The surface that this binder covered on the putative nuclear movement protein nudC from Entamoeba combined a leucine-rich helical patch, a cluster of acidic side chains beside an exposed strand, and an N-terminal segment of mixed charge. The binder was a three-helix miniprotein of 66 residues. All structures and binding effects described here were predicted by computation, and none was measured in a laboratory.

Target sequence: MGDRWKPSPYVQYGYTEERYKWTQTPDDVTLTITLPDANLNTKTDLKVTIKSFTFELKIKDEVYIGGELEHGINVDESTWTRDGKTIEVIFAKGMKTHGEGEGCWWGCVIKGAHVIDIKRMESTKYLDDSLLKKLAEKDKDDEKEKEKKKNGDDEDEDEEEDE

Starting binder: SEEYEELYARLKHRARRVKRNSKNPKARRLYDKIMSKPEPNPDMLRLWQEIRAMRRELARENRANR

The two are predicted to dock like this:
């Protein structure tokens, strides 16, 4: 296991669709789009919409890719960039449509697209504030159990041990 | 705990992605702080919120650079 998550060579984490390909980690989804024309002007010809459950790329007012996302995302942590004919979109994973105890893995990006088999992927949960708070409280309890108490004063002023 | 260590490994992974995608010195300092594990049990919630804040800053930078 080590100190970092690594993809398994035996697992497909994404898929190549007609107009985009995608992959994922436990914490994000990366969408790679190839534009039909390298000469498109980003400011005037492209409109990218990223919302909690919606992604849309319009090219000259026509939808090129778009629809409802399979799961919710954190919009303010999500972004896109362009390099030549390539648009890269990064969705920060959210938890809104995963149930308690479900894993973090997406089967597709846009609902209705090809669905990959996520049952063989490792069990990895979304991280949300509730889980982090539980772990922080557990760590404090574990620390109290391992460290001797008290050595301070539990009262007032100077240094006293106590408890 | 094993859950804490697994979560810290995911934090390191996210810190690597932040550092890779940014020339911002704050991102590098956050990366260095997380990779060094400055204390035996750092405040995990605080570190995750710092990572999330940095990702928001990077998203704003990307919008500004288009």
């Amino acid at each position: 296991m080590g100190d970092r998550w690594k993809p398994s060579p035996y697992v497909q984490y994404g898929y190549t669709e007609e107009r985009y390909k995608w992959t994922q980690t436990p914490d994000d989804v990366t969408l790679t789009i190839t534009l039909p024309d390298a000469n498109l002007n980003t400011k005037t010809d492209l409109k990218v919409t990223i919302k909690s459950f919606t992604f849309e790329l319009k090219i000259k007012d026509e939808v090129y890719i778009g629809g409802e996302l399979e799961h919710g995302i954190n919009v303010d942590e999500s972004t896109w960039t362009r390099d030549g004919k390539t648009i890269e979109v990064i969705f920060a994973k959210g938890m809104k449509t995963h149930g308690e105890g479900e894993g973090c893995w997406w089967g597709c990006v846009i609902k209705g697209a090809h669905v990959i088999d996520i049952k063989r992927m490792e069990s990895t949960k979304y991280l949300d504030d509730s889980l982090l708070k539980k772990l922080a409280e557990k760590d404090k309890d574990d620390e109290k159990e391992k460290e001797k108490k008290k050595n301070g004063d539990d009262e007032d002023e100077d240094e006293e041990e106590d408890e | 705990s094993e859950e804490y260590e697994e979560l810290y490994a995911r934090l390191k992974h996210r810190a690597r992605r932040v550092k890779r995608n940014s020339k911002n010195p704050k991102a590098r300092r956050l990366y260095d702080k997380i990779m060094s594990k400055p204390e035996p049990n750092p405040d995990m919630l605080r570190l995750w919120q710092e990572i999330r804040a940095m990702r928001r800053e990077l998203a704003r930078e990307n919008r500004a650079n288009r």

In the starting model, the binder's first helix ran past the target's N-terminal segment and its Asp27 and Asp28. The third helix stretched from target Leu127 and Leu132, across Asp76 and Glu77, to the strand around Trp80. Each variant was made from, and compared with, the parent sequence, meaning the best design up to that point. Swaps always refer to the binder and were carried forward only when the variant outranked its parent.

E3L/K12Y left predicted binding essentially unchanged. In the first helix, binder Glu3 had formed a salt bridge with target Lys138, and binder Lys12 with target Asp3. The new leucine rested against target Leu135 and the tyrosine against target Pro7, while the pose shifted and binder Ala9 left target Asp3. Nonpolar contact may have roughly compensated for the lost charge pairs.

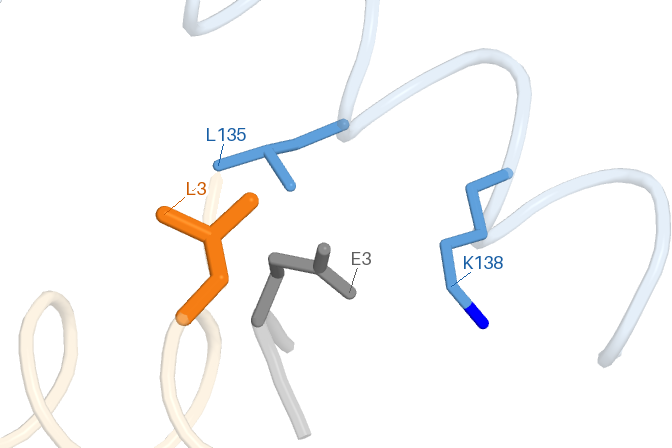
The E3L swap beside target Leu135 and Lys138, with the old side chain in gray, the new one in orange and target residues in blue. Here and below, any dashes link polar atoms that lie close in one sampled model; the text follows the consensus of the predictions, so the two can differ.

With R56Y/R66M, predicted affinity was far lower. Binder Arg56, in the third helix, had paired with target Asp76 and Glu77, while the binder's terminal Arg66 lay against target Trp80 and hydrogen-bonded to its backbone. The variant could not be placed reliably on the target, so its contacts were unknown and the loss could not be divided between the swaps.

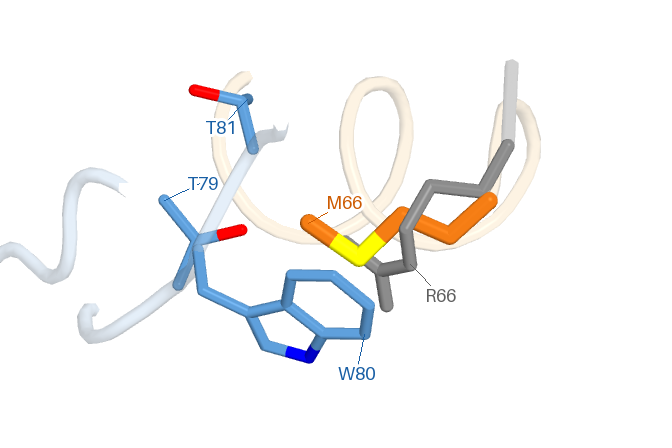
R66M, overlaid on the parent's pose, with target Thr79, Trp80 and Thr81.

N62Q sharply reduced predicted binding. Binder Asn62, late in the third helix, had nestled against target Thr79 and Thr81. Glutamine keeps the amide but carries it one methylene farther out, so the result suggested a close fit with little tolerance for extra length, although no dependable pose emerged to confirm this.

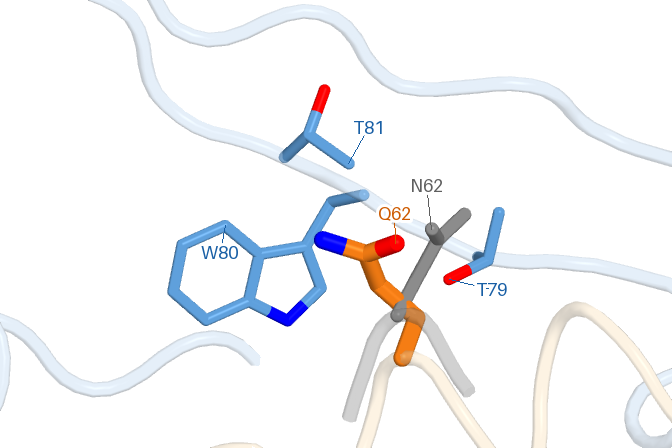
N62Q, overlaid on the parent's pose, with target Thr79, Trp80 and Thr81.

R16D/R56I greatly improved predicted binding and became the parent sequence. In the first helix, binder Arg16 had held its positive charge close to target Arg4, and aspartate turned that likely repulsion into a salt bridge. Binder Ile56 still leaned on target Asp76 and Glu77 but gave up the arginine's salt bridges.

The pose also shifted. Binder Ala9 left target Asp3 and made a backbone-to-backbone hydrogen bond with target Trp5, binder Arg10 exchanged target Leu127 for Pro26, and binder Lys12 met target Arg4. Binder Gln49 lost its hydrogen bond to target Asp129. The charge reversal offered a plausible explanation for the gain, but neither swap was tested alone.

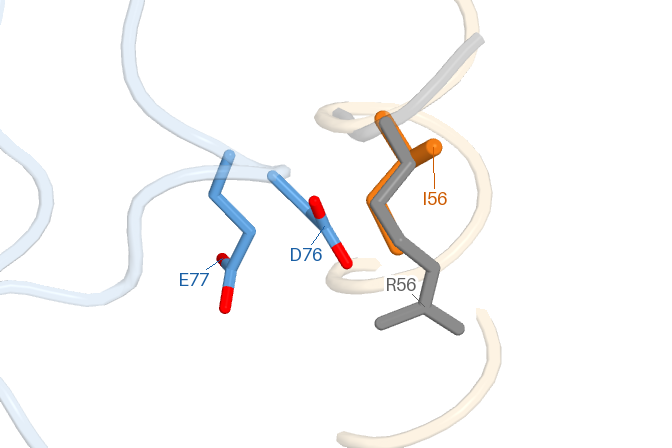
R56I beside target Asp76 and Glu77.

For R55L/A59G, predicted affinity was much lower than for the new parent. In the third helix, binder Arg55 had formed salt bridges with target Asp28 and Glu77, whereas binder Ala59 only grazed the target. Leucine cannot pair with acids and glycine tends to loosen a helix, so either could have contributed. The model gave no trustworthy arrangement of the complex.

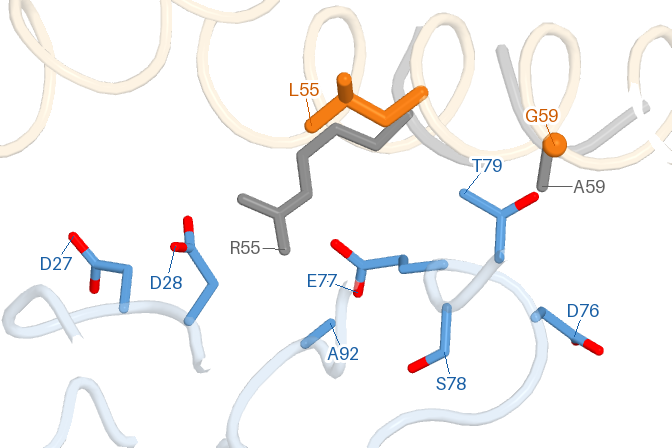
R55L/A59G, overlaid on the parent's pose, with target Asp27, Asp28, Asp76, Glu77, Ser78, Thr79 and Ala92.

Y31F/R55Y reduced predicted binding severely and left the pose uncertain. Binder Tyr31, in the second helix, had merely brushed target Arg4. Tyrosine at binder position 55, like leucine before it, removed a positive charge from an acidic neighbourhood. That shared feature suggested a need for Arg55, though each variant carried another swap.

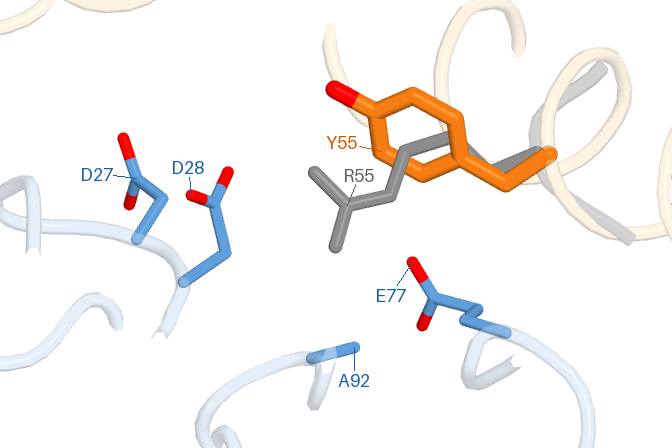
R55Y, overlaid on the parent's pose, with target Asp27, Asp28, Glu77 and Ala92.

R66Q gave a lower predicted affinity. At the binder's C-terminus, glutamine kept the packing against target Trp80 and the hydrogen bond to its backbone, and even added hydrogen bonding to its side chain. The contacts therefore did not explain the decline.

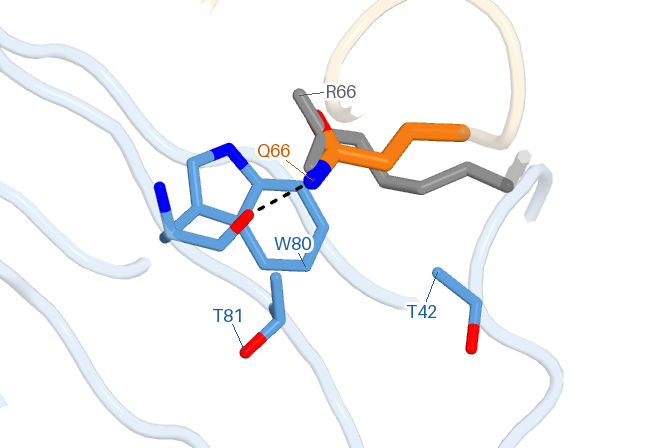
R66Q beside target Thr42, Trp80 and Thr81.

After N21K, predicted binding was greatly reduced. Binder Asn21, in the first helix, had made no consistent contact with the target, and the variant had no reliable pose, so the interface offered no explanation. The asparagine may have supported the binder's own shape near the end of that helix.

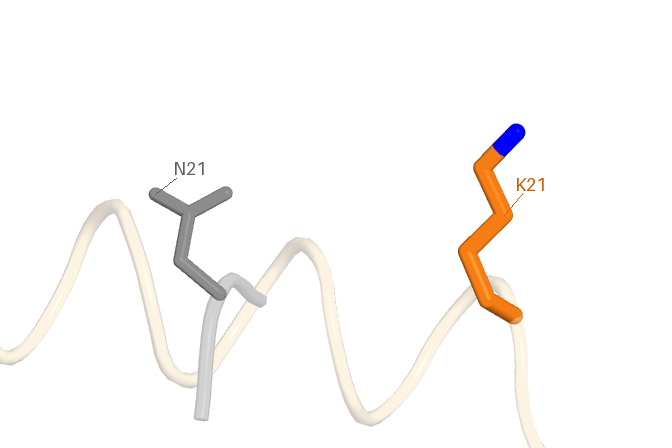
N21K, overlaid on the parent's pose, with no target residue near enough to draw.

R17Y/R66L lowered predicted affinity. Binder Arg17, in the first helix, had formed a salt bridge with target Asp28; the tyrosine lay against target Ile90 instead. Binder Leu66 only skimmed target Thr42, Lys43 and Trp80, without the arginine's hydrogen bond. As the pose shifted, salt bridges also broke between binder Arg14 and target Asp27 and between binder Arg55 and target Glu77. The new packing apparently fell short of replacing these polar interactions.

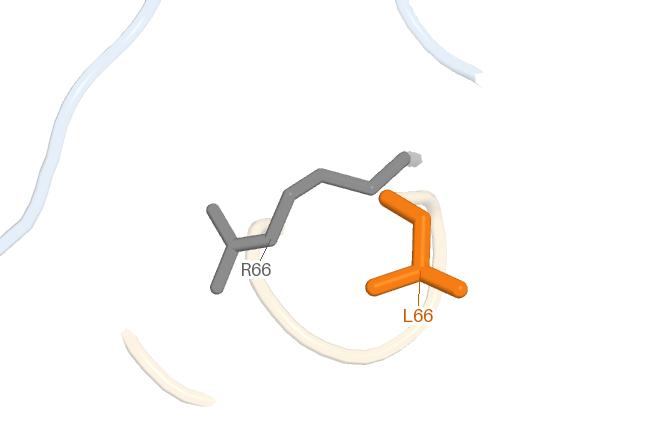
R66L, with the parent overlaid on the variant's pose and no target residue near enough to draw.

With I56R/N62R, predicted binding was strongly reduced, and no convincing complex was found. Arginine had already been accommodated at binder position 56, beside target Asp76 and Glu77, in the starting design. Suspicion thus fell more on replacing binder Asn62, which in the parent hydrogen-bonded to target Thr79 and touched Thr81. As with glutamine, a longer side chain may not have fitted there.

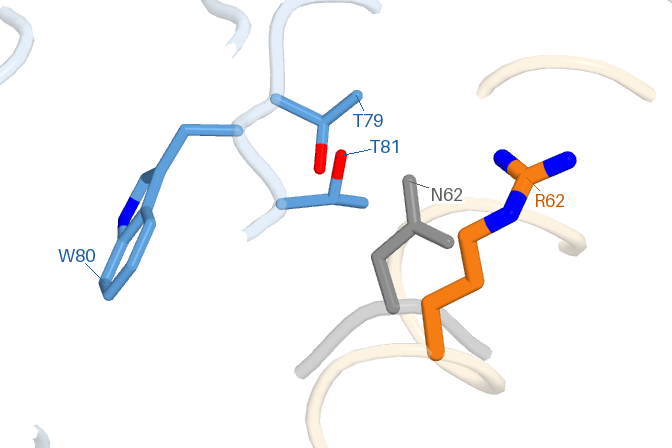
N62R, overlaid on the parent's pose, with target Thr79, Trp80 and Thr81.

Y31E/K37N had a far lower predicted affinity. Binder Tyr31 had made only glancing contact with target Arg4, and binder Lys37, in a loop, had rested on target Met1. Such peripheral contacts hardly explained the loss, and the variant's placement was unresolved. A disturbance of the binder's own fold was one possibility.

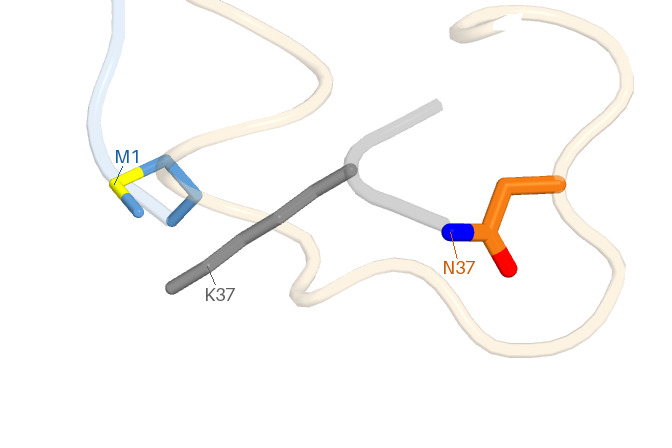
K37N, overlaid on the parent's pose, with target Met1.

R14Q improved predicted binding and joined R16D/R56I in the parent sequence. Binder Arg14, in the first helix, had formed salt bridges with target Asp27 and Glu77. Glutamine stayed against Asp27 and hydrogen-bonded to target Asp28, while binder Arg10 gained contact with target Trp5. Because binder Arg10, Arg17, Arg52 and Arg55 already served this acidic cluster, a smaller neutral side chain may have eased crowding among positive charges while keeping a polar link.

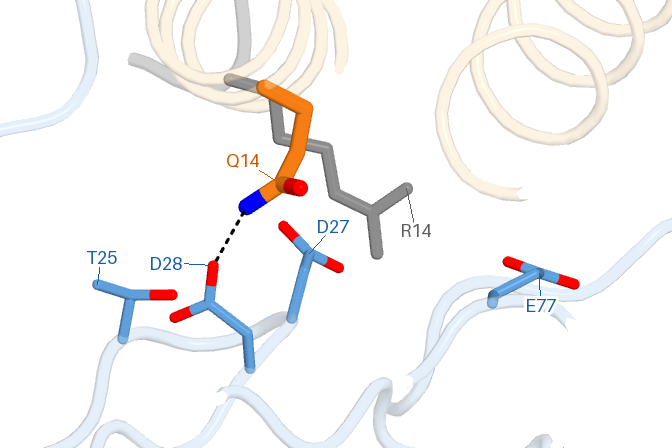
R14Q beside target Thr25, Asp27, Asp28 and Glu77.

E2K made no appreciable difference to predicted affinity. Neither glutamate nor lysine at the start of the binder's first helix engaged the target steadily, which probably explained the tolerance for reversed charge. The pose shifted and binder Leu7 lost touch with target Leu131, without evident cost.

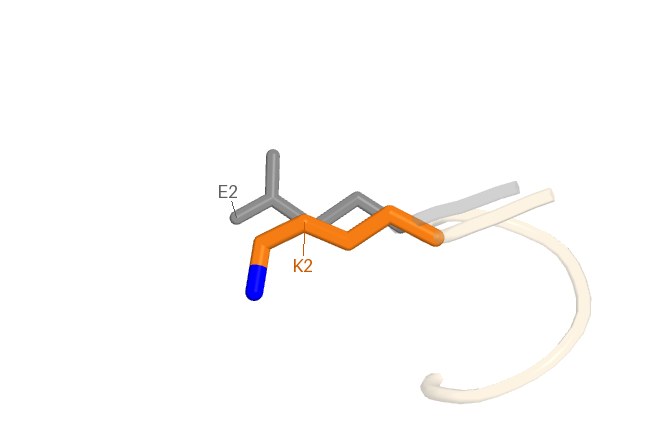
E2K, with no target residue near enough to draw.

For P40N/W48M, predicted binding was heavily reduced. In the third helix, binder Trp48 had covered target Leu127 and Leu132, and methionine still reached them. Binder position 40, in a loop, had no lasting target contact before or after. Elsewhere, binder Gln14 and Arg17 gained hydrogen bonds to target Asp27 and Thr30, respectively, but binder Ala9 lost its backbone bond to target Trp5, and some packing by binder Leu7 and Arg10 disappeared. A slender methionine may have covered the leucines less well than the broad indole ring, or removing proline may have loosened the loop.

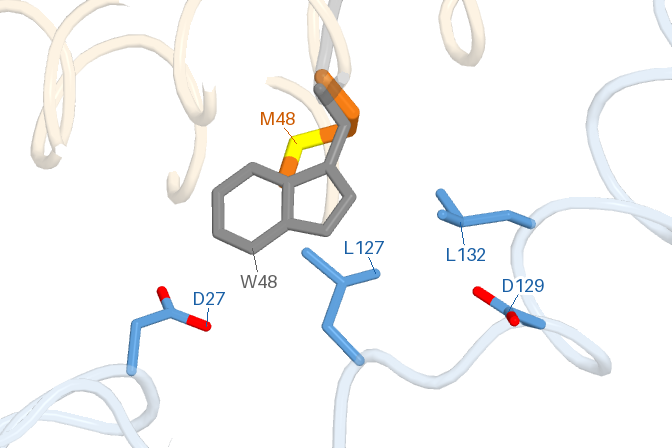
W48M beside target Asp27, Leu127, Asp129 and Leu132.

L7E/L45E made predicted affinity far lower. Binder Leu7, in the first helix, had sat among target Leu127, Leu131 and Leu135, and binder Leu45, in the third, against target Asp129, Leu132 and Lys133. The variant adopted a different pose, with its Glu7 on target Trp5 and its Glu45 against target Arg4, close to the like charge of target Asp3. Burying carboxylates against leucines is costly, which probably displaced the binder.

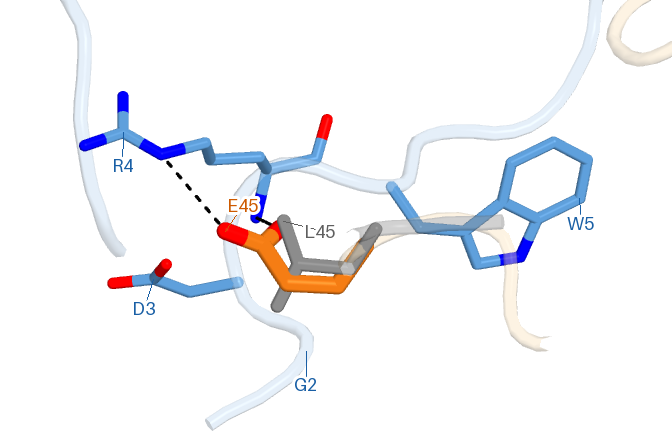
L45E, with the parent overlaid on the variant's pose, beside target Gly2, Asp3, Arg4 and Trp5.

With L45P/I56R, predicted binding was about the same, and the parent sequence stood. Binder Pro45 kept contact with target Leu132 and reached Ala136. Proline often disrupts helices, but it is nonpolar and was perhaps tolerated because it sat near the beginning of this one. Binder Arg56 retained the packing on target Asp76 and Glu77 and regained a salt bridge to Glu77. The even result hinted that the earlier gain from R16D/R56I owed more to the aspartate, although the present swaps could have offset each other.

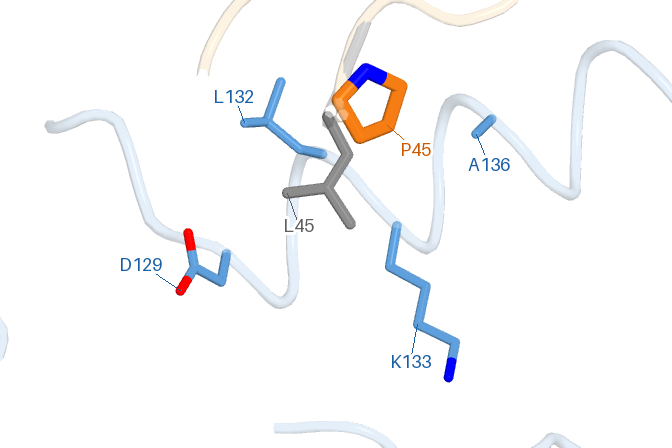
L45P beside target Asp129, Leu132, Lys133 and Ala136.

The best design overall was R14Q/R16D/R56I, whose predicted affinity was far higher than that of the starting binder.

Final binder: SEEYEELYARLKHQADRVKRNSKNPKARRLYDKIMSKPEPNPDMLRLWQEIRAMRIELARENRANR

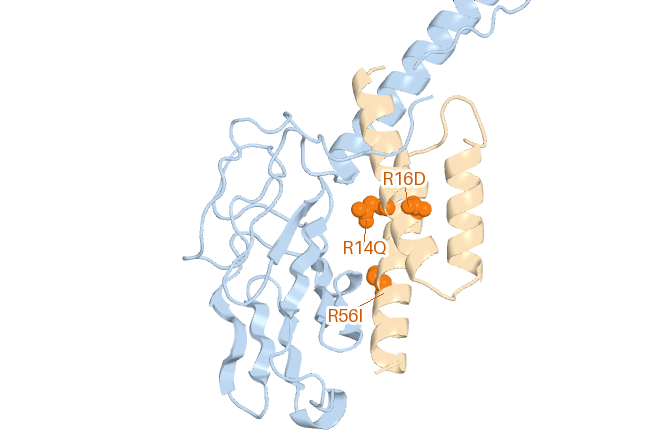
The whole final complex, with the target in pale blue, the binder in pale orange and the side chains changed by R14Q/R16D/R56I as orange spheres.

Taken together, the predictions favored nonpolar side chains over the target's leucine patch, supplied by binder Leu7, Met44, Leu45 and Trp48. Facing the acidic cluster, they favored a design with arginines at binder positions 10, 17, 52 and 55 but a neutral glutamine at 14, while position 56 appeared to accept isoleucine or arginine. At the target's N-terminus, the preferred arrangement set binder Asp16 opposite target Arg4 and paired the backbones of binder Ala9 and target Trp5. Along the strand around target Trp80, the binder fared best with the short Asn62 and with Arg66.

The predictions argued against lengthening binder residue 62 or putting lysine at 21. With less certainty, because the swaps came in pairs, they also disfavored acids on the leucine patch, a positive charge facing target Arg4, an uncharged binder residue 55, and replacement of binder Trp48 or Tyr31.